User: The target is a bacterial PD(D/E)XK endonuclease domain-containing protein, possibly a single domain of it. Its sequence is: MGNIGLYYVSYRLSQLGWNVMPTARNAKGIDLIAYSLEGPSYVGIQVKSLSKRNAVPLGTNLNKITGDYWVIVYRVVDNPVAFVMTPNEVKQLATRTERSNRVSYWLEPKHYDVDQFRGVWCRIKAQ

The starting design is a 65-residue minibinder: NDEDTEEFVSRFLMDLLENKGVSPKKAVKFVLKVAKRLGFDMKEAKKEALKVLKEFLKEKKKKNQ

The two are predicted to dock like this:
Amino acid sequence: MGNIGLYYVSYRLSQLGWNVMPTARNAKGIDLIAYSLEGPSYVGIQVKSLSKRNAVPLGTNLNKITGDYWVIVYRVVDNPVAFVMTPNEVKQLATRTERSNRVSYWLEPKHYDVDQFRGVWCRIKAQ
Amino acid sequence: NDEDTEEFVSRFLMDLLENKGVSPKKAVKFVLKVAKRLGFDMKEAKKEALKVLKEFLKEKKKKNQ
């Protein structure tokens, strides 16, 4: 578990009162479970950690983008900045590229590094 | 994968039982609810939950001697 981003997101969620449980080996595309014993309720969170302000690779099939929330953190080592999104928002904002008949999807910084998502931890709610 | 299911269930259930003080019935119910939502193999999840609960209760009886 050398992923500074997971620790950072866990810390911020804990500050808000969530209980946080990392999943083993990114089980089912989810890195963290945040939960509350009051309901009880939970959310599944995928964390994408980047050293710099870069595009996030989304693979070749957008239907594999699942979970309840996606949190992107860049500059994870020294000056982390987080963006709280949903899988639907990630898929809607994905950029499709095609080279030599190969299709891939990317989430570009111009689409995720915006006020709507930046540091808005309160977006994370159990349904 | 059975190992992912077992690891998830055992870690989560033990955290609820040991660290959060959740009753055995409530803890198992919640862990299995989450496992189902995440798409784990529910046959394996239930098997592991029962195994973990048996060991927890055995250790609790040992402390009450």

What is the site like?

Reply: It combines target strands bearing M21, I33, Y35 and Y42 with neighboring loops, including one from T23 to I30 and another carrying L37 and P40. The binder meets it with two helices and the loops that follow them. All structures and outcomes here are computed predictions, and none has been checked by experiment.

User: What does F40Y do to the binder?

Reply: It ranks far higher than the start and becomes the running best. In the loop after helix 2, binder F40 rests against target A27 and K28. Tyrosine keeps the A27 contact and hydrogen-bonds to the backbone of target A24 and R25, so the added hydroxyl probably anchors the ring to this loop. Binder L38 also gains packing on target T23 and A27, and binder D4 on target R25.

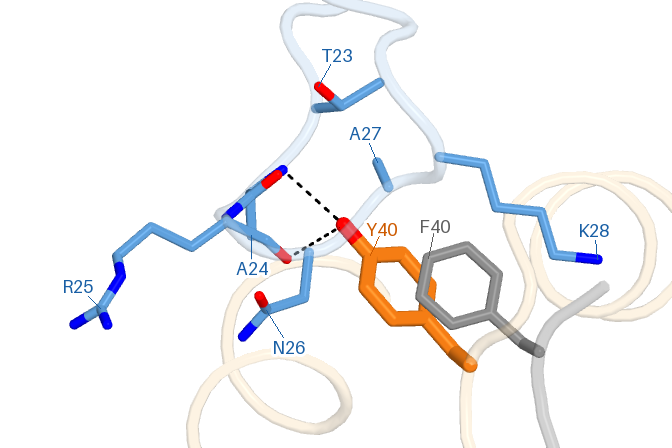
F40Y, with the old side chain in gray, the new one in orange, and target residues including A24, R25, A27 and K28 in blue. Only one of the repeated predictions is pictured each time, with dashes for its possible hydrogen bonds; the description keeps to bonds found in a majority of the models.

User: What about K20A with L38F?

Reply: The pair ranks lower than the running best. In helix 1, alanine gives up most of the lysine's packing on target N19 and L37. In helix 2, phenylalanine keeps target I30 and I33 but trades T23 and A27 for Y42 and G44. Either mutation could be responsible.

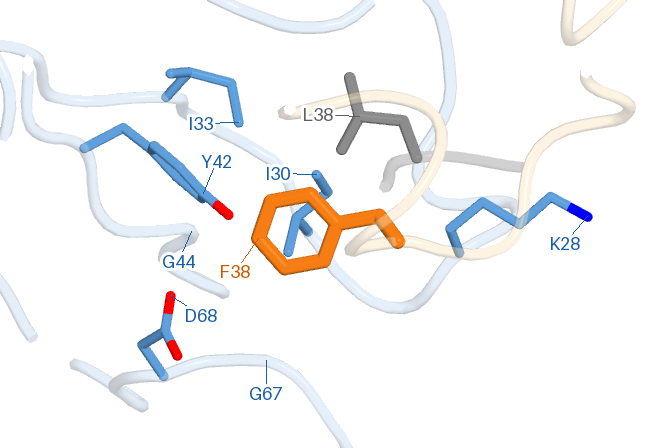
L38F among target I30, I33, Y42 and G44.

User: And N1H with R11Y?

Reply: This variant is predicted to bind worse. The binder's first residue has little contact either way. In helix 1, R11 lies against target M21 and hydrogen-bonds to the P22 backbone, whereas tyrosine touches both without that bond. Binder Y40 also loses its bond to target R25. These losses are plausible causes, though the mutations are not separated.

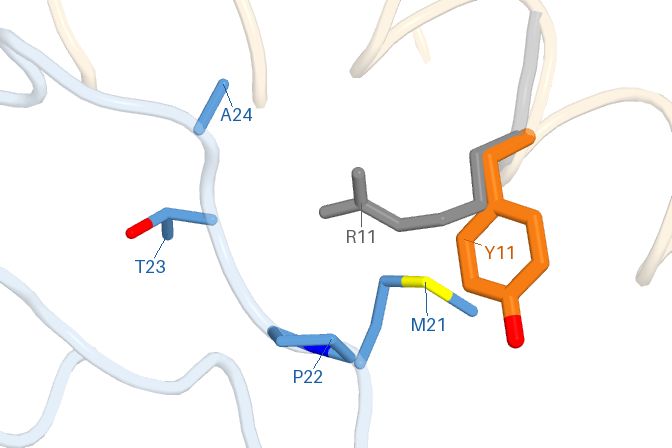
R11Y beside target M21 and P22.

User: How does R11A fare alone?

Reply: It is computed to be unfavorable. Alanine scarcely reaches target M21 and has no side-chain donor for the P22 backbone. The bond from binder Y40 to target R25 disappears again, suggesting that arginine also helps seat the neighboring target loop.

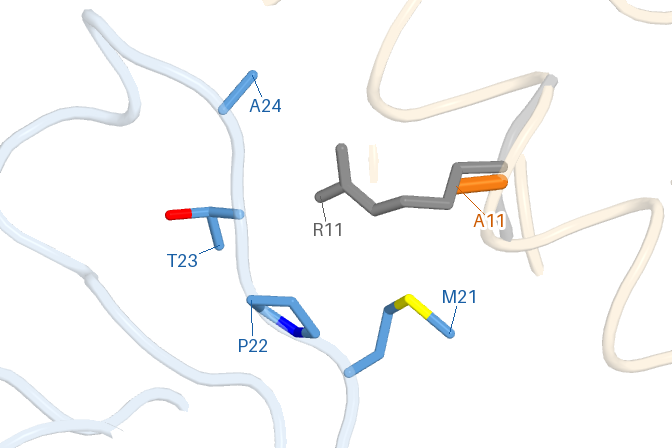
R11A with target M21, P22 and T23.

User: What happens with L16I?

Reply: It ranks lower. This helix 1 residue keeps target Y35 and adds L37, but contacts shift earlier in the helix: binder E3 engages target A24 and A27, while binder D4 loses target R25 and N26, and binder F8 loses target T23. Isoleucine branches close to the backbone, which may alter how the helix sits.

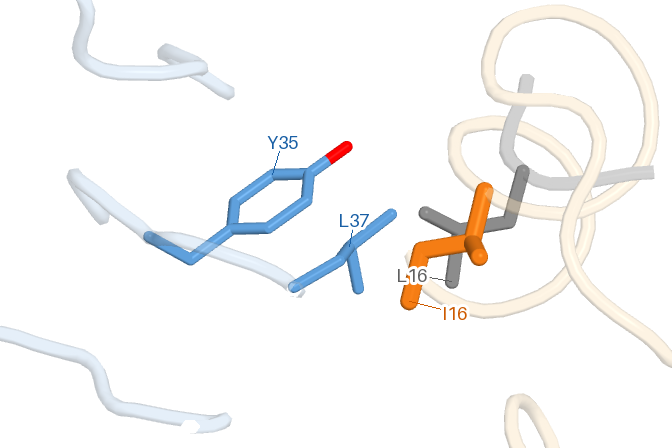
L16I next to target Y35 and L37.

User: What about F12E together with K33R?

Reply: The variant ranks far lower, and its position on the target cannot be predicted reliably. In the running best, F12 in helix 1 covers target M21 and Y35, and K33 in helix 2 leans on target Y42. Placing a charge on the hydrophobic M21 and Y35 patch seems the likelier problem, but the pair cannot establish that.

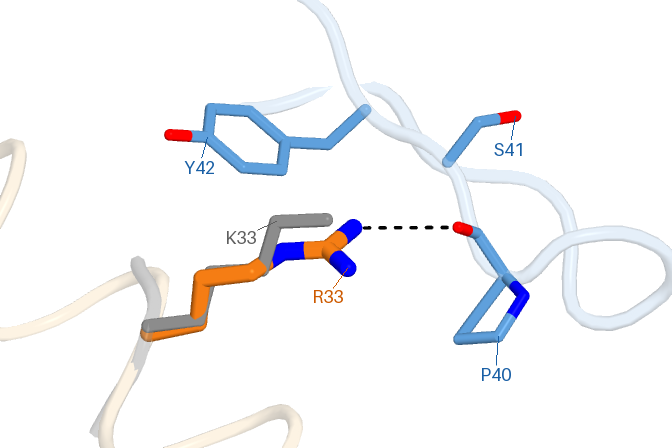
K33R near target P40, S41 and Y42.

User: And D15H?

Reply: It is predicted to bind far worse. In helix 1, D15 touches target M21. Histidine keeps that contact and adds packing and a hydrogen bond with target Y35. However, binder D4 loses target R25 and N26, and binder F8 moves from target T23 to I33. The ring may win its local contacts at the expense of the whole helix's fit.

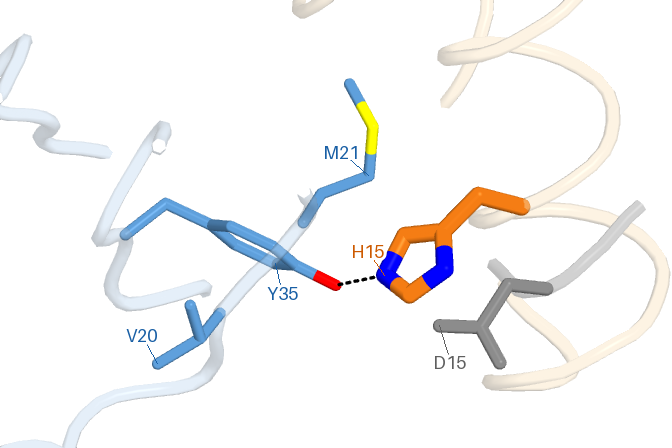
D15H alongside target M21 and Y35.

User: What does K33W do?

Reply: It is computed to be strongly unfavorable. Tryptophan retains target Y42 and adds S41, yet binder D4 and F8 lose their hold on target R25, N26 and T23. A bulky ring on helix 2 may tilt the binder enough to disturb helix 1.

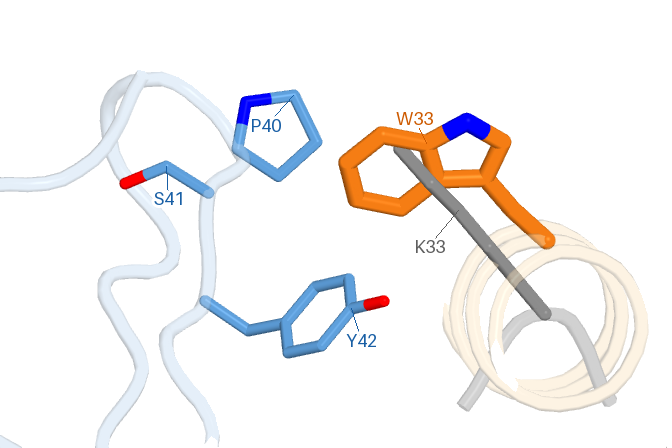
K33W with target S41 and Y42.

User: How about F30G with Y40Q?

Reply: This combination ranks lower. F30 in helix 2 spans target Y35, P40, S41 and Y42, while glycine only grazes Y42. Glutamine replaces the tyrosine's bonds to the target A24 and R25 backbone with a bond to N26, a residue that the start of the binder also gathers around. Both aromatic rings go at once, so the cost cannot be divided between them.

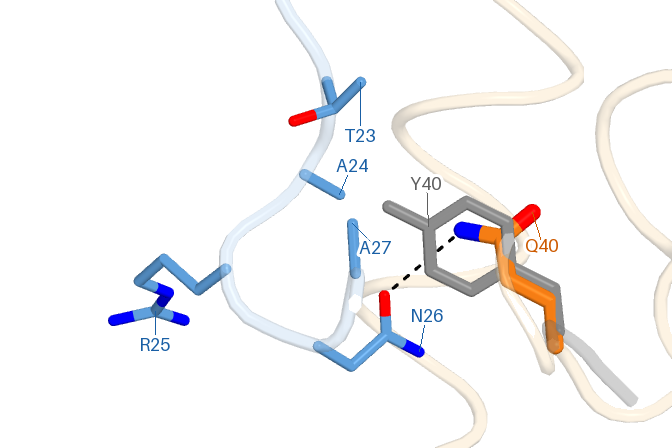
Y40Q by target A24, R25, N26 and A27.

User: And F30M alone?

Reply: Predicted binding is far worse. Methionine still reaches target Y35 and P40 but loses S41 and Y42. Hydrophobicity alone appears insufficient where a broad, flat ring can bridge the two target tyrosines. The contacts do not explain why this costs more than the preceding pair.

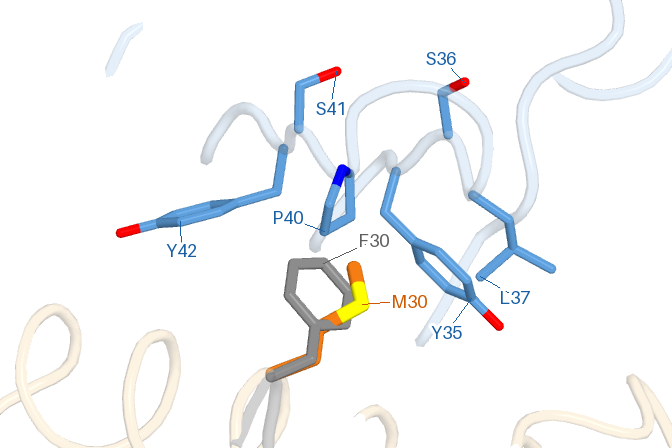
F30M among target Y35, P40, S41 and Y42.

User: What about E7V with F12L?

Reply: The variant ranks far lower. Both mutations lie in helix 1. Valine loses the glutamate's contact with target A24, while leucine still touches target M21 and Y35, and binder Y40 loses its bond to target R25. Valine's poor helix preference or leucine's smaller surface could each contribute.

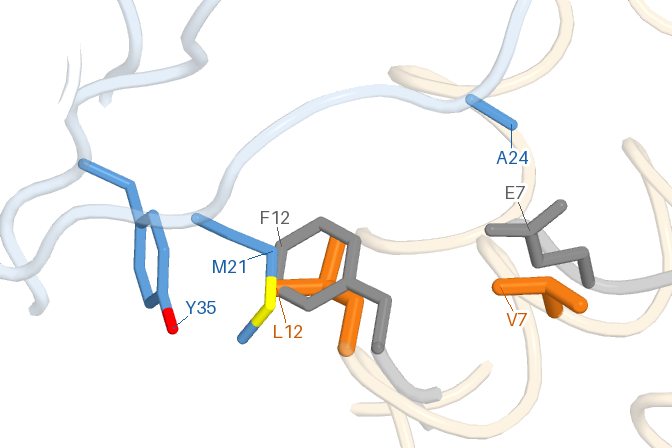
F12L and E7V with target M21, A24 and Y35.

User: What is the effect of R11E?

Reply: It is computed to be unfavorable. Glutamate hardly meets target M21 and cannot donate a hydrogen bond to the P22 backbone. Binder Y40 again loses its bond to target R25. The tyrosine, alanine and glutamate variants all lack these same bonds, which suggests that arginine's reach and donor groups matter.

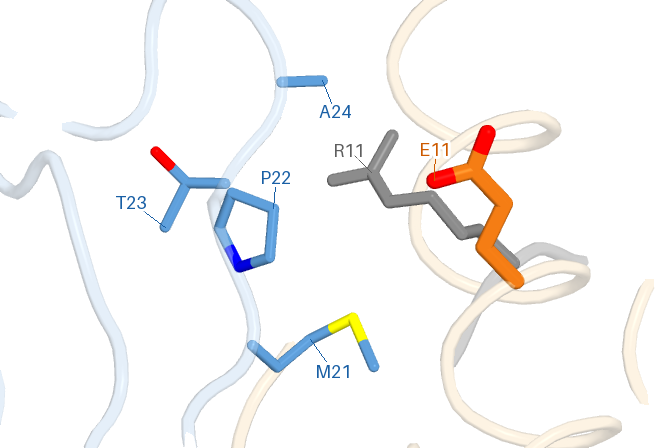
R11E near target M21, P22 and T23.

User: And F8E?

Reply: It ranks far lower, with no dependable bound arrangement from which to read new contacts. In the running best, F8 in helix 1 rests on target T23. Glutamate probably removes useful nonpolar surface and puts a charge where water has limited access.

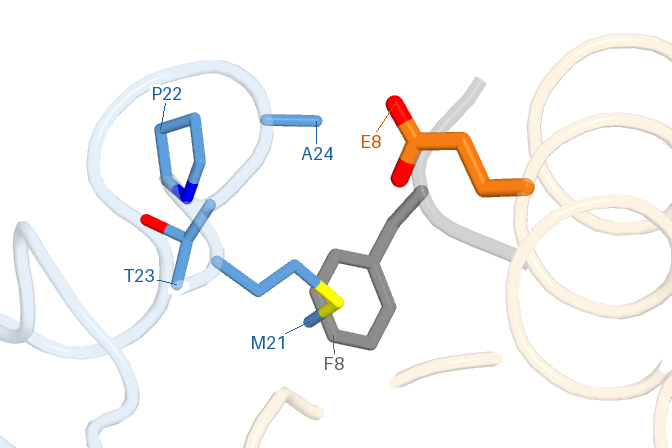
F8E beside target P22, T23 and A24.

User: How do V22K and F30N fare together?

Reply: They are predicted to bind much worse. Binder V22, in the loop between the helices, packs against target L37, which lysine only brushes. Asparagine keeps none of F30's contacts steadily. Losing the ring fits the F30M result, although V22K may add to the cost.

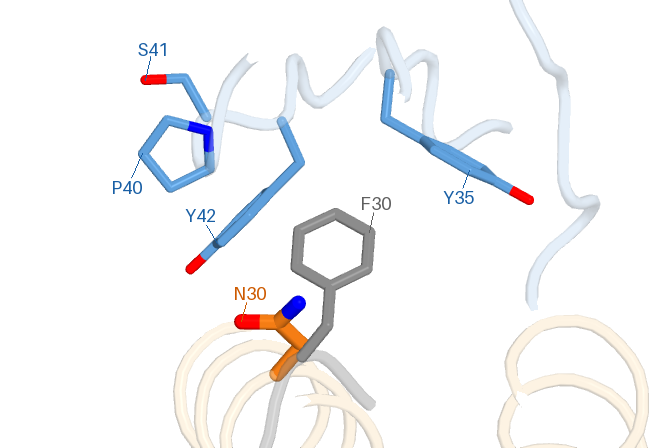
F30N with target Y35, P40, S41 and Y42.

User: What about F8L with F30Y?

Reply: This pair is computed to be strongly unfavorable, and the binder's placement becomes uncertain. Leucine removes the ring that lies on target T23, and tyrosine adds a hydroxyl to the ring between target Y35 and Y42. Both mutations look conservative, but without reliable contacts or separate variants, neither can be singled out.

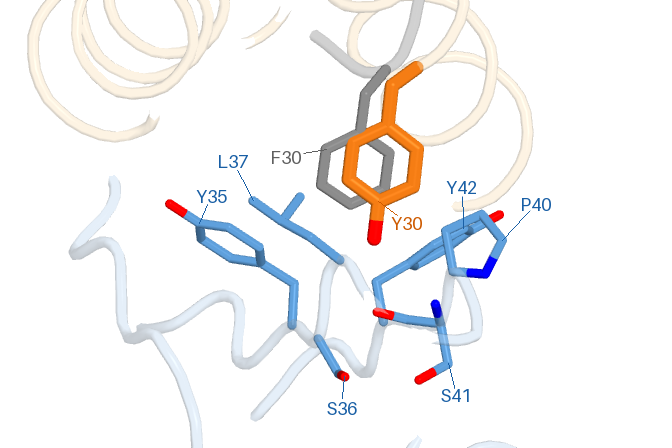
F30Y amid target Y35, P40, S41 and Y42.

User: And D4E?

Reply: It ranks lower. Early in helix 1, D4 packs against target R25 and hydrogen-bonds to N26. Glutamate keeps both and adds target A24, but binder L38 loses target A27 and binder Y40 loses its bond to target R25. The longer side chain may nudge the target loop away from those partners.

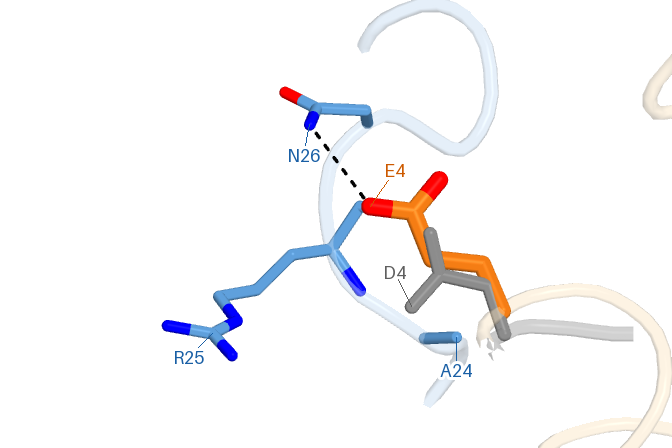
D4E next to target A24, R25 and N26.

User: What do N19H and K33R do together?

Reply: They are predicted to bind better, and this variant becomes the running best. Binder position 19, in helix 1, has no persistent target contact before or after. At binder position 33, arginine keeps the packing on target Y42 and adds a hydrogen bond to the target P40 backbone. That bond is the visible candidate for the gain, though N19H may contribute. The result also points toward F12E as the trouble in the earlier pair containing K33R.

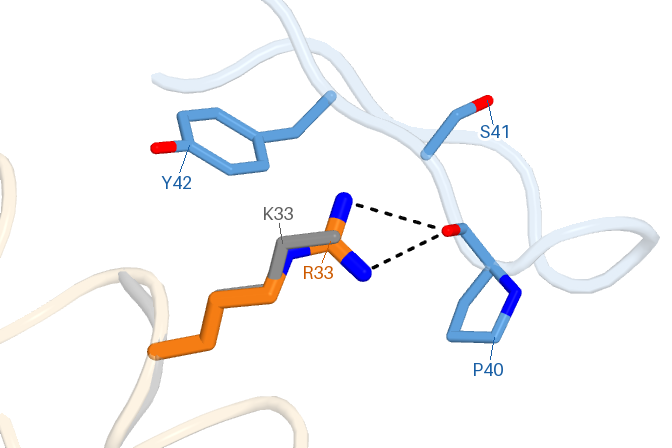
K33R alongside target P40, S41 and Y42.

User: Which design is best overall?

Reply: The one carrying N19H, K33R and F40Y. It ranks far higher than the start, and its interface is predicted with confidence. Its sequence is: NDEDTEEFVSRFLMDLLEHKGVSPKKAVKFVLRVAKRLGYDMKEAKKEALKVLKEFLKEKKKKNQ

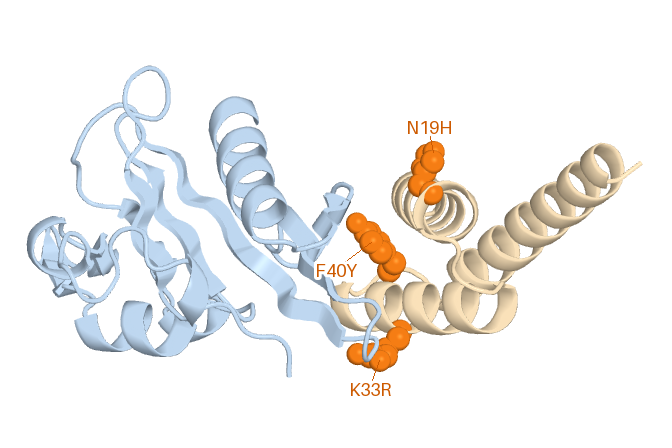
The whole final complex, with the target in pale blue, the binder in pale orange, and the side chains from N19H, K33R and F40Y as orange spheres.

User: What does this target want from a binder?

Reply: The predictions favor a hydrophobic center bordered by hydrogen bonds to the target's backbone. In the center, they favor phenylalanine at binder position 30, across target Y35, P40, S41 and Y42, and at binder position 8, on target T23. Binder F12 on target M21 and Y35 also looks preferred, though that evidence comes only from paired mutations. Binder L16, V22, V34 and L38 complete the nonpolar surface.

Around it, they favor donors that reach the backbone: binder Y40 to target A24 and R25, binder R11 to target P22 and T23, and probably binder R33 to target P40. A short aspartate at binder position 4 suits target R25 and N26. Binder R37 forms a salt bridge with target D68, but no variant tests it directly.

The predictions disfavor acidic or smaller replacements for the central rings, removal of binder R11, and the mutations D15H, L16I and K33W. Those last three each add local contacts while loosening the hold of binder D4 and F8 on the target's T23 to N26 stretch, so a new contact is best judged by what happens across the rest of the interface.